The target is a halobacterial output domain-containing protein from Halomarina.

Target sequence: MSLETYRLVVDETETTDEMTVDLYDEDDLLEASTRVPYEEFGLLAIRDEDRPDPIEHETTADVMTVSLDIQRQQGAFEIRVLGDTDERLLTERVTDSDWNLAAAE

Starting nanobody, numbered sequentially along the chain: QVQLVESGGGSVQAGGSLRLSCAASGYTDSIDLMAWFRQAPGKGDERVAVILISTGRTNYADSVKGRFTISQDNAKNTVYLQMNSLKPEDTALYYCASGTNDRGRLKYTNWGQGTQVTVSS

Structure prediction before any mutation:
Amino acid sequence: MSLETYRLVVDETETTDEMTVDLYDEDDLLEASTRVPYEEFGLLAIRDEDRPDPIEHETTADVMTVSLDIQRQQGAFEIRVLGDTDERLLTERVTDSDWNLAAAE
Amino acid sequence: QVQLVESGGGSVQAGGSLRLSCAASGYTDSIDLMAWFRQAPGKGDERVAVILISTGRTNYADSVKGRFTISQDNAKNTVYLQMNSLKPEDTALYYCASGTNDRGRLKYTNWGQGTQVTVSS
């Protein structure tokens, strides 16, 4: 394998009830994808008229596989792009305030 | 166990269209995604299109964007590849795959035997 650039895209479904986390290779081929339903974490999206812009980040690595690990932190989701032995290639934190999420109760 | 059977291949002149089908049977509840791959003579395998079954989201190779469309019929456990504006370089063995979402990684676990598509100039 050689060095390849991966592009992480954090966005949301059209129904505004789930965060989407996608990882593309250099050819824009989808290599990993997961969803984060807000309801599973007791959260609601505050989307009166607009939603947040997608978050995009790149990382370069010489790995054979990539995967995603999403951890709920206090007030944020921590999104980790993992390599062959679960090494962290990229970590992105998306805070509830920046993503306009509020507690459902 | 998942079994995949492709159909719809054949010969067509450049500019023509074909529609491929891939029917899944067996433990189809375990399928998170289905995809089409192709192998042209003397070339490696190319992932052409993928569909995430639960959401219907799709992704295409650049070489086929705007010409090919992957779609699903969940009632029949079948995915389709509509191929329009075919070019001689699309000539290949087309085969489908099914897979799982393993911690976000799109992992292909079952493969069909393929159906030949030949595009003449």

All structures and binding effects here come from a model's predictions, and none has been measured.

## Design 1: R105T

The starting nanobody is the first reference. R105T shortens its CDR3 residue Arg105, which rests against the target's Thr65 and Ser67. Predicted affinity goes sharply down. The model cannot place the variant reliably, perhaps because a short, branched threonine covers less of this surface than arginine does.

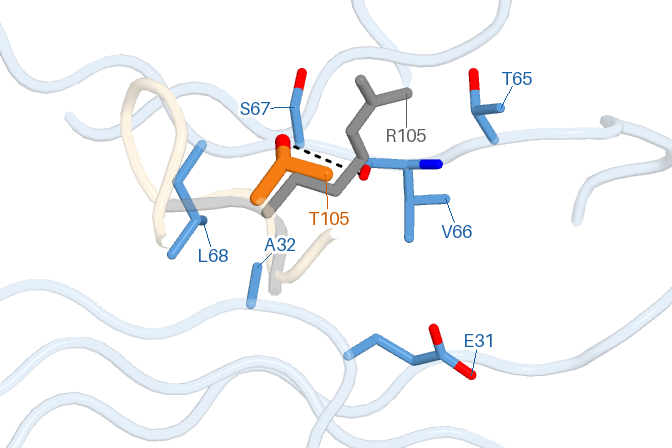
R105T near target Thr65, Val66 and Ser67, with the old side chain gray, the new one orange and target residues blue. Each close-up shows one of several predicted models, with close polar atoms joined by dashes; the discussion ignores those that don't recur across predictions.

## Design 2: R103G

In CDR3, Arg103 forms a salt bridge with target Asp86 and a backbone-to-backbone hydrogen bond with target Leu68. R103G leaves the nanobody a much weaker predicted binder. No dependable pose emerges. Glycine removes the charge pair and may also loosen the loop.

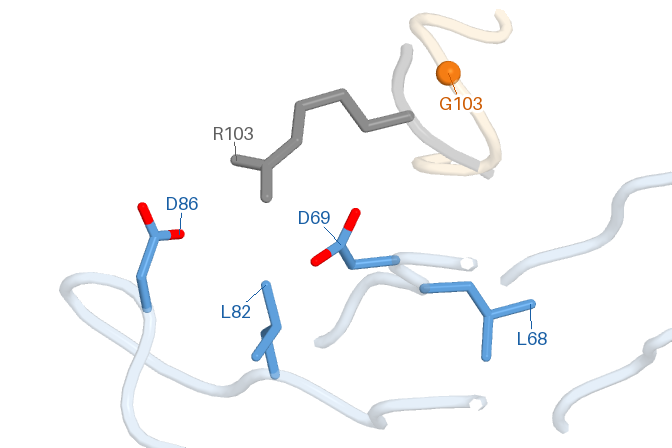
R103G with target Leu68, Asp69, Leu82 and Asp86.

## Design 3: T55S

T55S removes a methyl group from Thr55, a CDR2 residue lying against target Arg35. Modelled engagement of the target strengthens, and this design becomes the reference. Ser55 only grazes Arg35, so added contact does not explain the gain; the smaller residue may let the loop settle more comfortably.

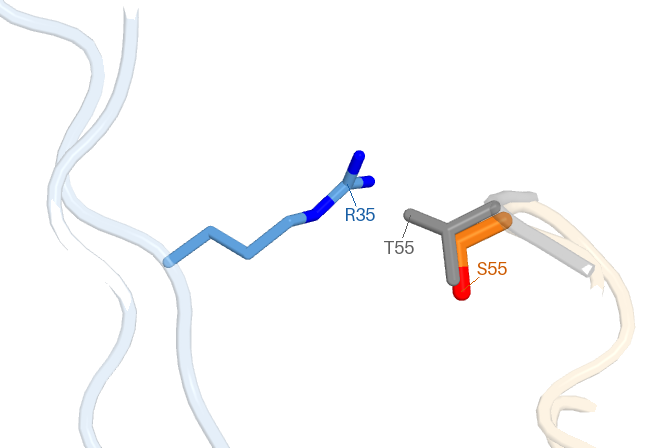
T55S beside target Arg35.

## Design 4: R57N/R105F

Two binder arginines change: Arg57 in CDR2, which pairs with target Asp22, and Arg105, which lies along target Thr65, Val66 and Ser67. By the model's reckoning, R57N/R105F binds far more weakly than the reference. Its placement is uncertain. Asparagine cannot form the salt bridge, and a rigid ring may suit the largely polar patch poorly, but the two effects cannot be separated.

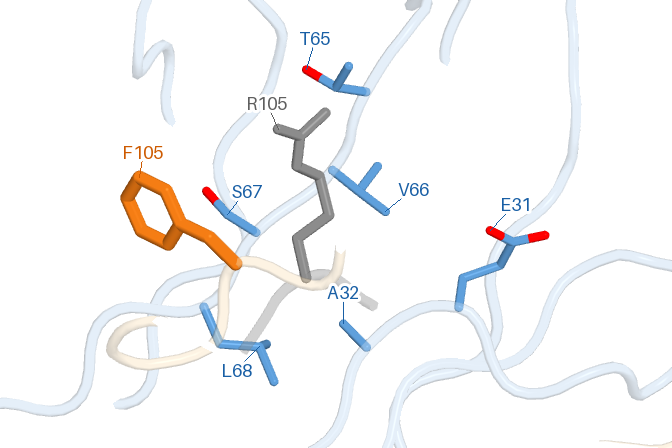
R105F laid onto the earlier pose, near target Thr65, Val66 and Ser67.

## Design 5: R103D/G104P

This design replaces Arg103, the partner of target Leu68 and Asp86, and Gly104, whose backbone hydrogen-bonds to that of target Ser33. Computed affinity for R103D/G104P drops steeply, with no credible pose. Either substitution could be responsible: aspartate would face another acid, while proline restricts the backbone and lacks an amide hydrogen to donate.

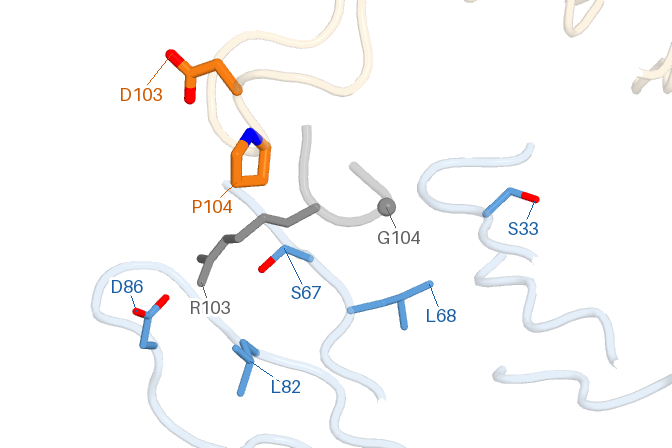
R103D/G104P laid onto the earlier pose, with target Ser33, Leu68 and Asp86.

## Design 6: D102N

Asp102 in CDR3 has no steady contact with the target. Turning its acid into an amide with D102N yields a much weaker predicted binder, which the model cannot dock with confidence. The contacts do not explain this. The negative charge may help organize a loop rich in arginines.

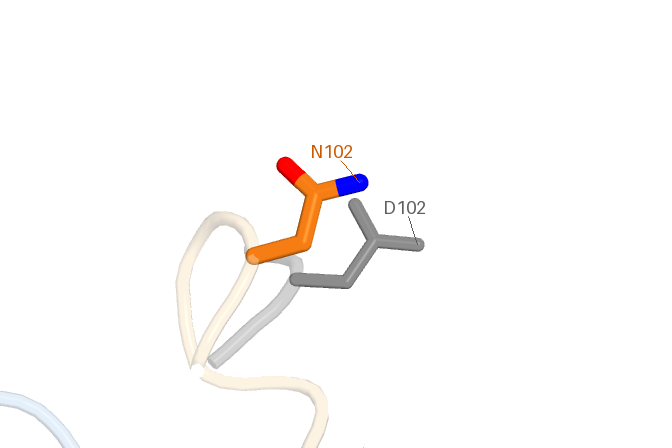
Close-up of D102N, with no target residue near enough to draw.

## Design 7: L33F/D102E

L33F enlarges the binder's Leu33 in CDR1, and D102E lengthens Asp102 while keeping its charge. Neither original residue consistently touches the target. Predicted engagement intensifies, and both substitutions join T55S in the reference.

Phe33 makes no steady contact either, and Glu102 just brushes target Ser67. Meanwhile, framework Arg47 gives up salt bridges with target Asp25 and Glu31 and gains a hydrogen bond to the backbone of target Leu30. The benefit may come indirectly, from a small change in how the nanobody sits.

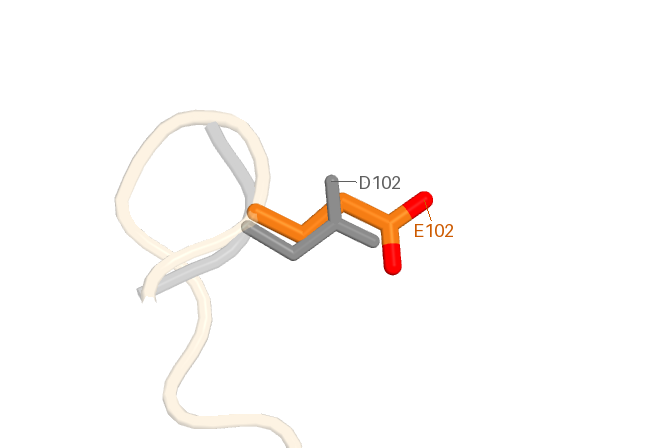
Close-up of D102E, with no target residue within drawing range.

## Design 8: S55V/R103G

The binder's Ser55 now has no persistent target contact, while Arg103 still holds target Leu68 and Asp86. The model rates S55V/R103G a far weaker binder than the reference and finds no convincing pose. R103G was damaging alone in design 2, so it could account for this, leaving valine's effect unknown.

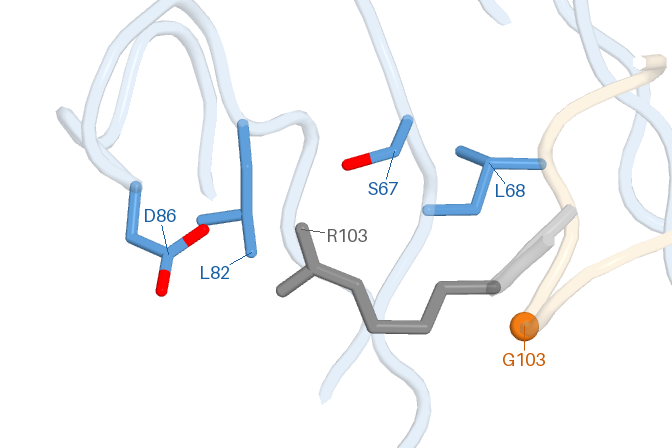
R103G with target Ser67, Leu68, Leu82 and Asp86.

## Design 9: L52T/R103E

L52T shrinks CDR2 Leu52, which packs against target Leu30, and R103E reverses the charge facing target Asp86. Predicted affinity falls a long way, and the binding mode is unresolved. Reduced hydrophobic contact and repulsion between acids are both plausible causes.

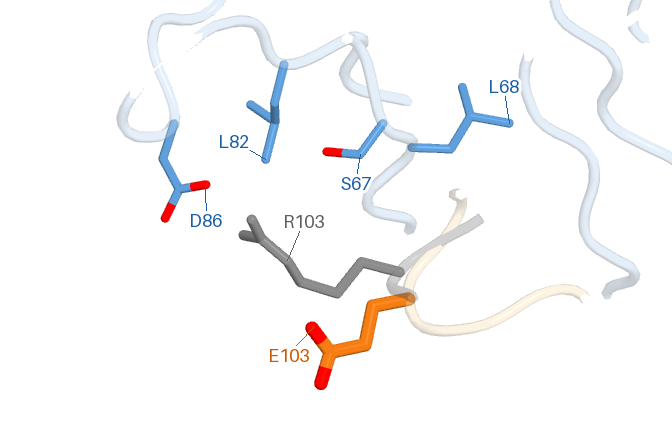
R103E with target Ser67, Leu68, Leu82 and Asp86.

## Design 10: L52Q

Here Leu52, the binder's contact with target Leu30, changes alone. L52Q leaves a much weaker binder in the prediction, without a trustworthy pose. Glutamine is close to leucine in size but polar, which suggests that this loop residue of the target prefers a hydrophobic neighbor.

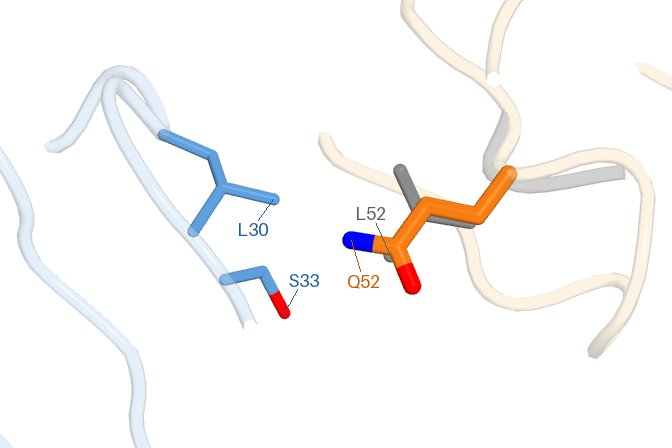
L52Q laid onto the earlier pose, near target Leu30 and Ser33.

## Design 11: E102D

E102D restores the original aspartate in place of the binder's Glu102, which lightly touches target Ser67. Computed engagement is about unchanged, and the reference keeps Glu102. Aspartate makes the same glancing contact. Either acid seems to serve, which points to L33F as the likely source of the gain in design 7.

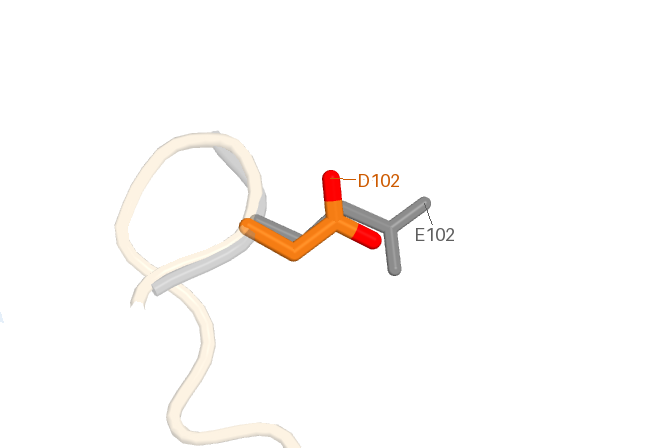
Close-up of E102D, with no target residue close enough to show.

## Design 12: G99A

G99A adds a methyl group to Gly99, an early CDR3 residue with no regular target contact. In the model's estimate, the variant binds far more weakly than the reference. It has no reliable pose, and no lost side-chain contact explains why. The loop may need glycine's small size or backbone freedom here.

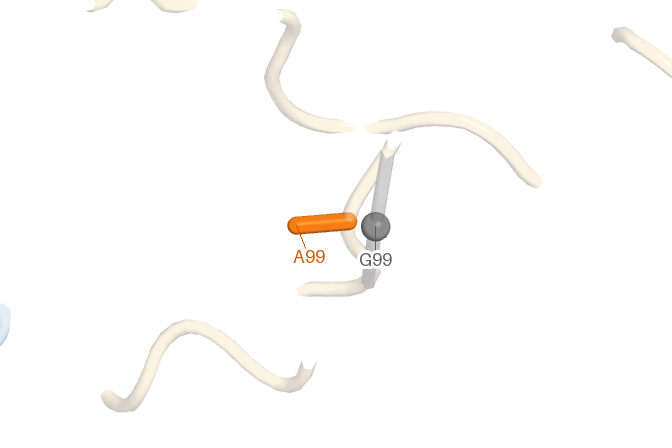
G99A laid onto the earlier pose, with no target residue near enough to draw.

## Design 13: R57D

The binder's Arg57 reaches three target strand residues, packing against Thr20, pairing with Asp22 and hydrogen-bonding to Ser33. With R57D, predicted affinity is sharply lower, and the model settles on no clear complex. Aspartate is probably too short to span these partners and would bring like charge toward Asp22.

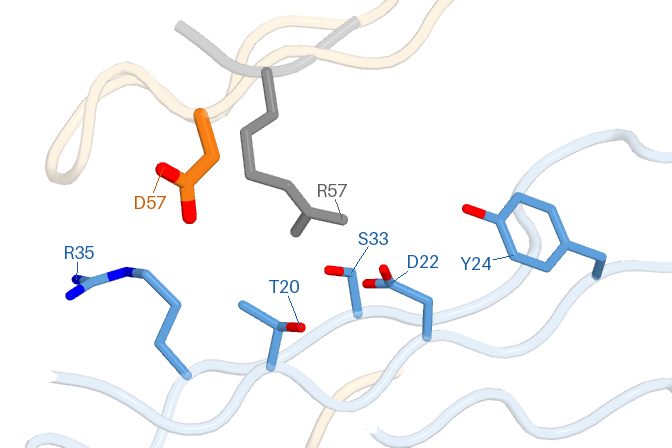
R57D with target Thr20, Asp22, Tyr24, Ser33 and Arg35.

## Design 14: N101L

Asn101 in CDR3 hydrogen-bonds to the backbone of target Ser33. N101L makes the nanobody a stronger predicted binder and is carried into the reference.

Leu101 cannot make that side-chain bond and only skims Ser33. Nearby, the binder's Leu106 shifts its packing from target Leu30 and Glu31 to Ala32. The loop may seat better this way. A hydrogen bond can be worth little when its partners must first shed water to form it.

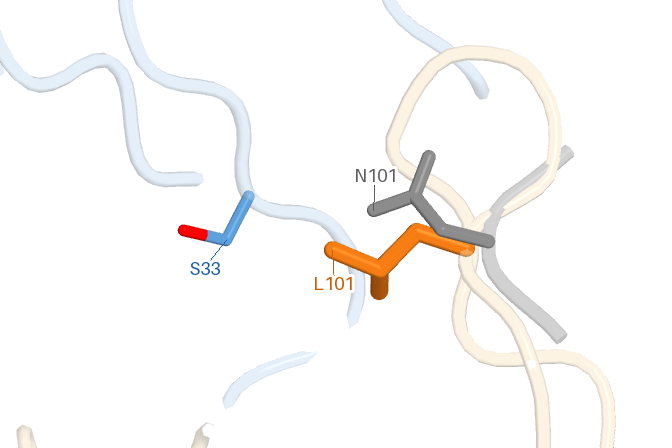
N101L beside target Ser33.

## Design 15: G104I

G104I puts a branched side chain on the binder's Gly104, which pairs backbone to backbone with target Ser33. Modelled engagement wanes drastically, and no well-defined pose remains. Isoleucine may hinder the loop conformation that suits this strand.

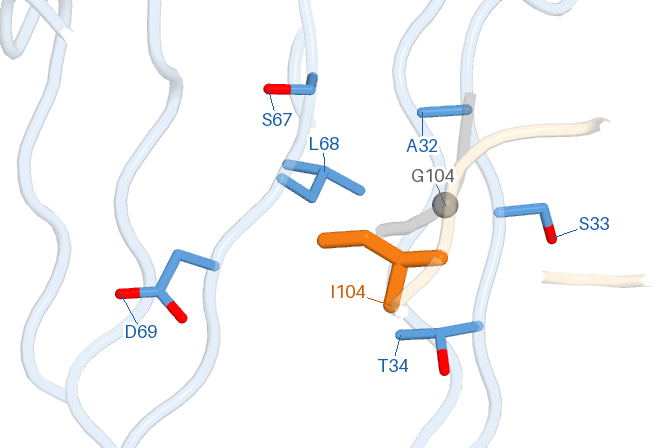
G104I with target Ala32, Ser33, Thr34 and Leu68.

## Design 16: S54T/G104L

S54T alters CDR2 Ser54, which hydrogen-bonds to target Arg35, while G104L enlarges Gly104 opposite target Ser33. As the model judges it, this variant is a far weaker binder than the reference. Thr54 loses the hydrogen bond and hardly reaches Arg35. Leu104 keeps the backbone bond and adds packing against target Thr34 and Leu68. This design alone cannot show which substitution is at fault.

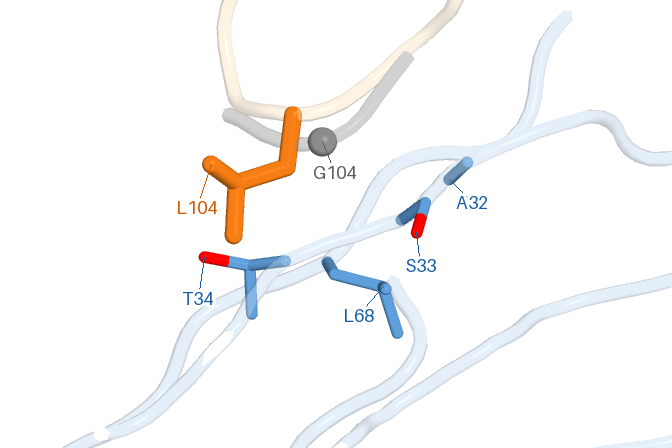
G104L with target Ala32, Ser33, Thr34 and Leu68.

## Design 17: G104L

G104L now comes alone, replacing the binder glycine that bonds to target Ser33. Predicted affinity again goes far down. The backbone bond survives, Leu104 meets target Thr34 and Leu68, and binder Arg47 gains contact with target Leu29.

This substitution is therefore enough to explain design 16, although the contacts do not reveal why. Since every replacement tried here fared badly, the loop probably favors a shape that glycine adopts most easily.

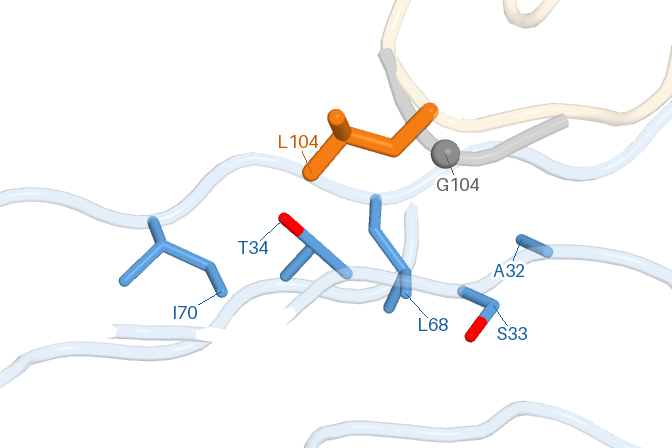
G104L among target Ala32, Ser33, Thr34, Leu68 and Ile70.

## Design 18: L101G/R103K

L101G strips the binder side chain that skims target Ser33, and R103K changes the base paired with target Asp86. Together they leave a weaker predicted binder.

Lys103 retains the salt bridge and the backbone bond to target Leu68, and also packs against target Ser67. Gly101 has no steady contact, and binder Leu106 moves from target Ala32 back to Leu30 and Glu31. That reversal of the shift in design 14 hints at L101G, but lysine may share the cost.

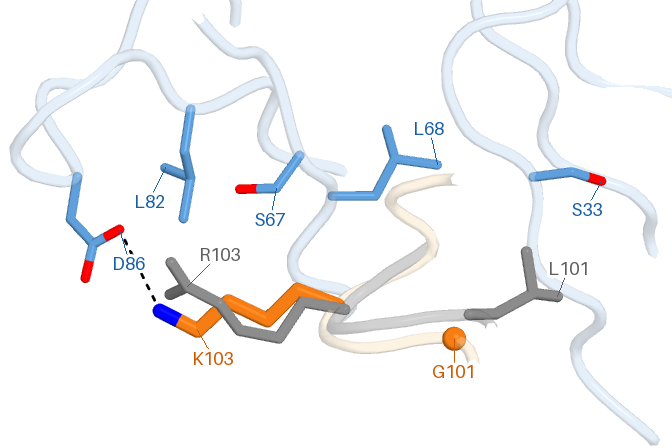
L101G/R103K with target Ser33, Ser67, Leu68 and Asp86.

## Design 19: R103G

R103G is applied to the current reference, where Arg103 still contacts target Leu68 and Asp86. Predicted engagement weakens, though less severely than in design 2. This time Gly103 keeps the backbone bond to Leu68, losing only the salt bridge. The accumulated substitutions may help hold the pose, but the charge pair still appears valuable.

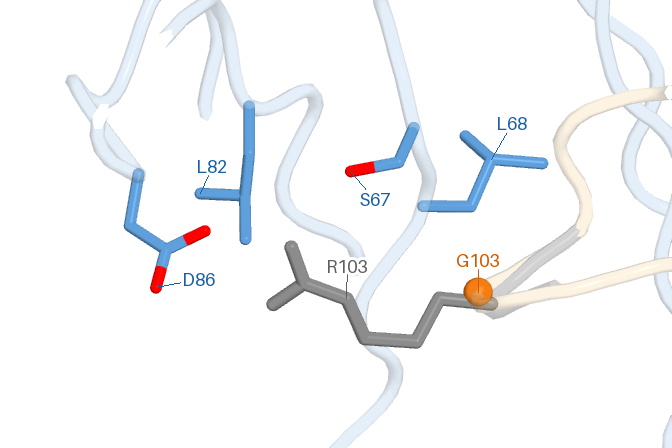
R103G near target Ser67, Leu68, Leu82 and Asp86.

## What the predictions favor

The best design is design 14, which carries L33F/T55S/N101L/D102E. Its interface is modelled with confidence, and it is predicted to bind far better than the starting nanobody.

Final sequence: QVQLVESGGGSVQAGGSLRLSCAASGYTDSIDFMAWFRQAPGKGDERVAVILISSGRTNYADSVKGRFTISQDNAKNTVYLQMNSLKPEDTALYYCASGTLERGRLKYTNWGQGTQVTVSS

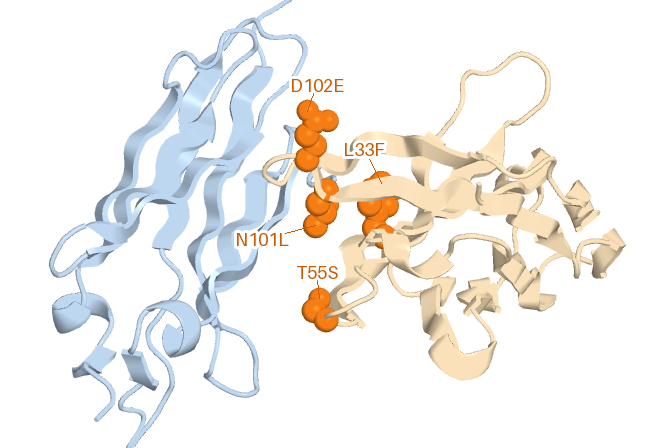
The final complex, with the target pale blue, the binder pale orange and side chains that differ from the start as orange spheres.

The predictions favor a CDR3 that pairs its backbone with the target's strands: Arg103 with Leu68, Gly104 with Ser33, and Leu106 with Glu31. They favor long, basic side chains opposite the target's acids, with Arg57 at Asp22 and Arg103 at Asp86, and retain Arg105 across target Thr65 and Ser67. Target Leu30 prefers a hydrophobic partner such as Leu52. The binder's Arg47 and Asn59 also bond to that target loop, and Ser54 to target Arg35, though none was varied alone.

Around this core, the model prefers serine at binder position 55, leucine at 101, either acid at 102 and probably phenylalanine at 33, all with little direct contact. It disfavors acids at 57 or 103, shortening Arg105, a polar residue at 52, an amide at 102, and replacing Gly99 or Gly104, even when a larger side chain adds packing.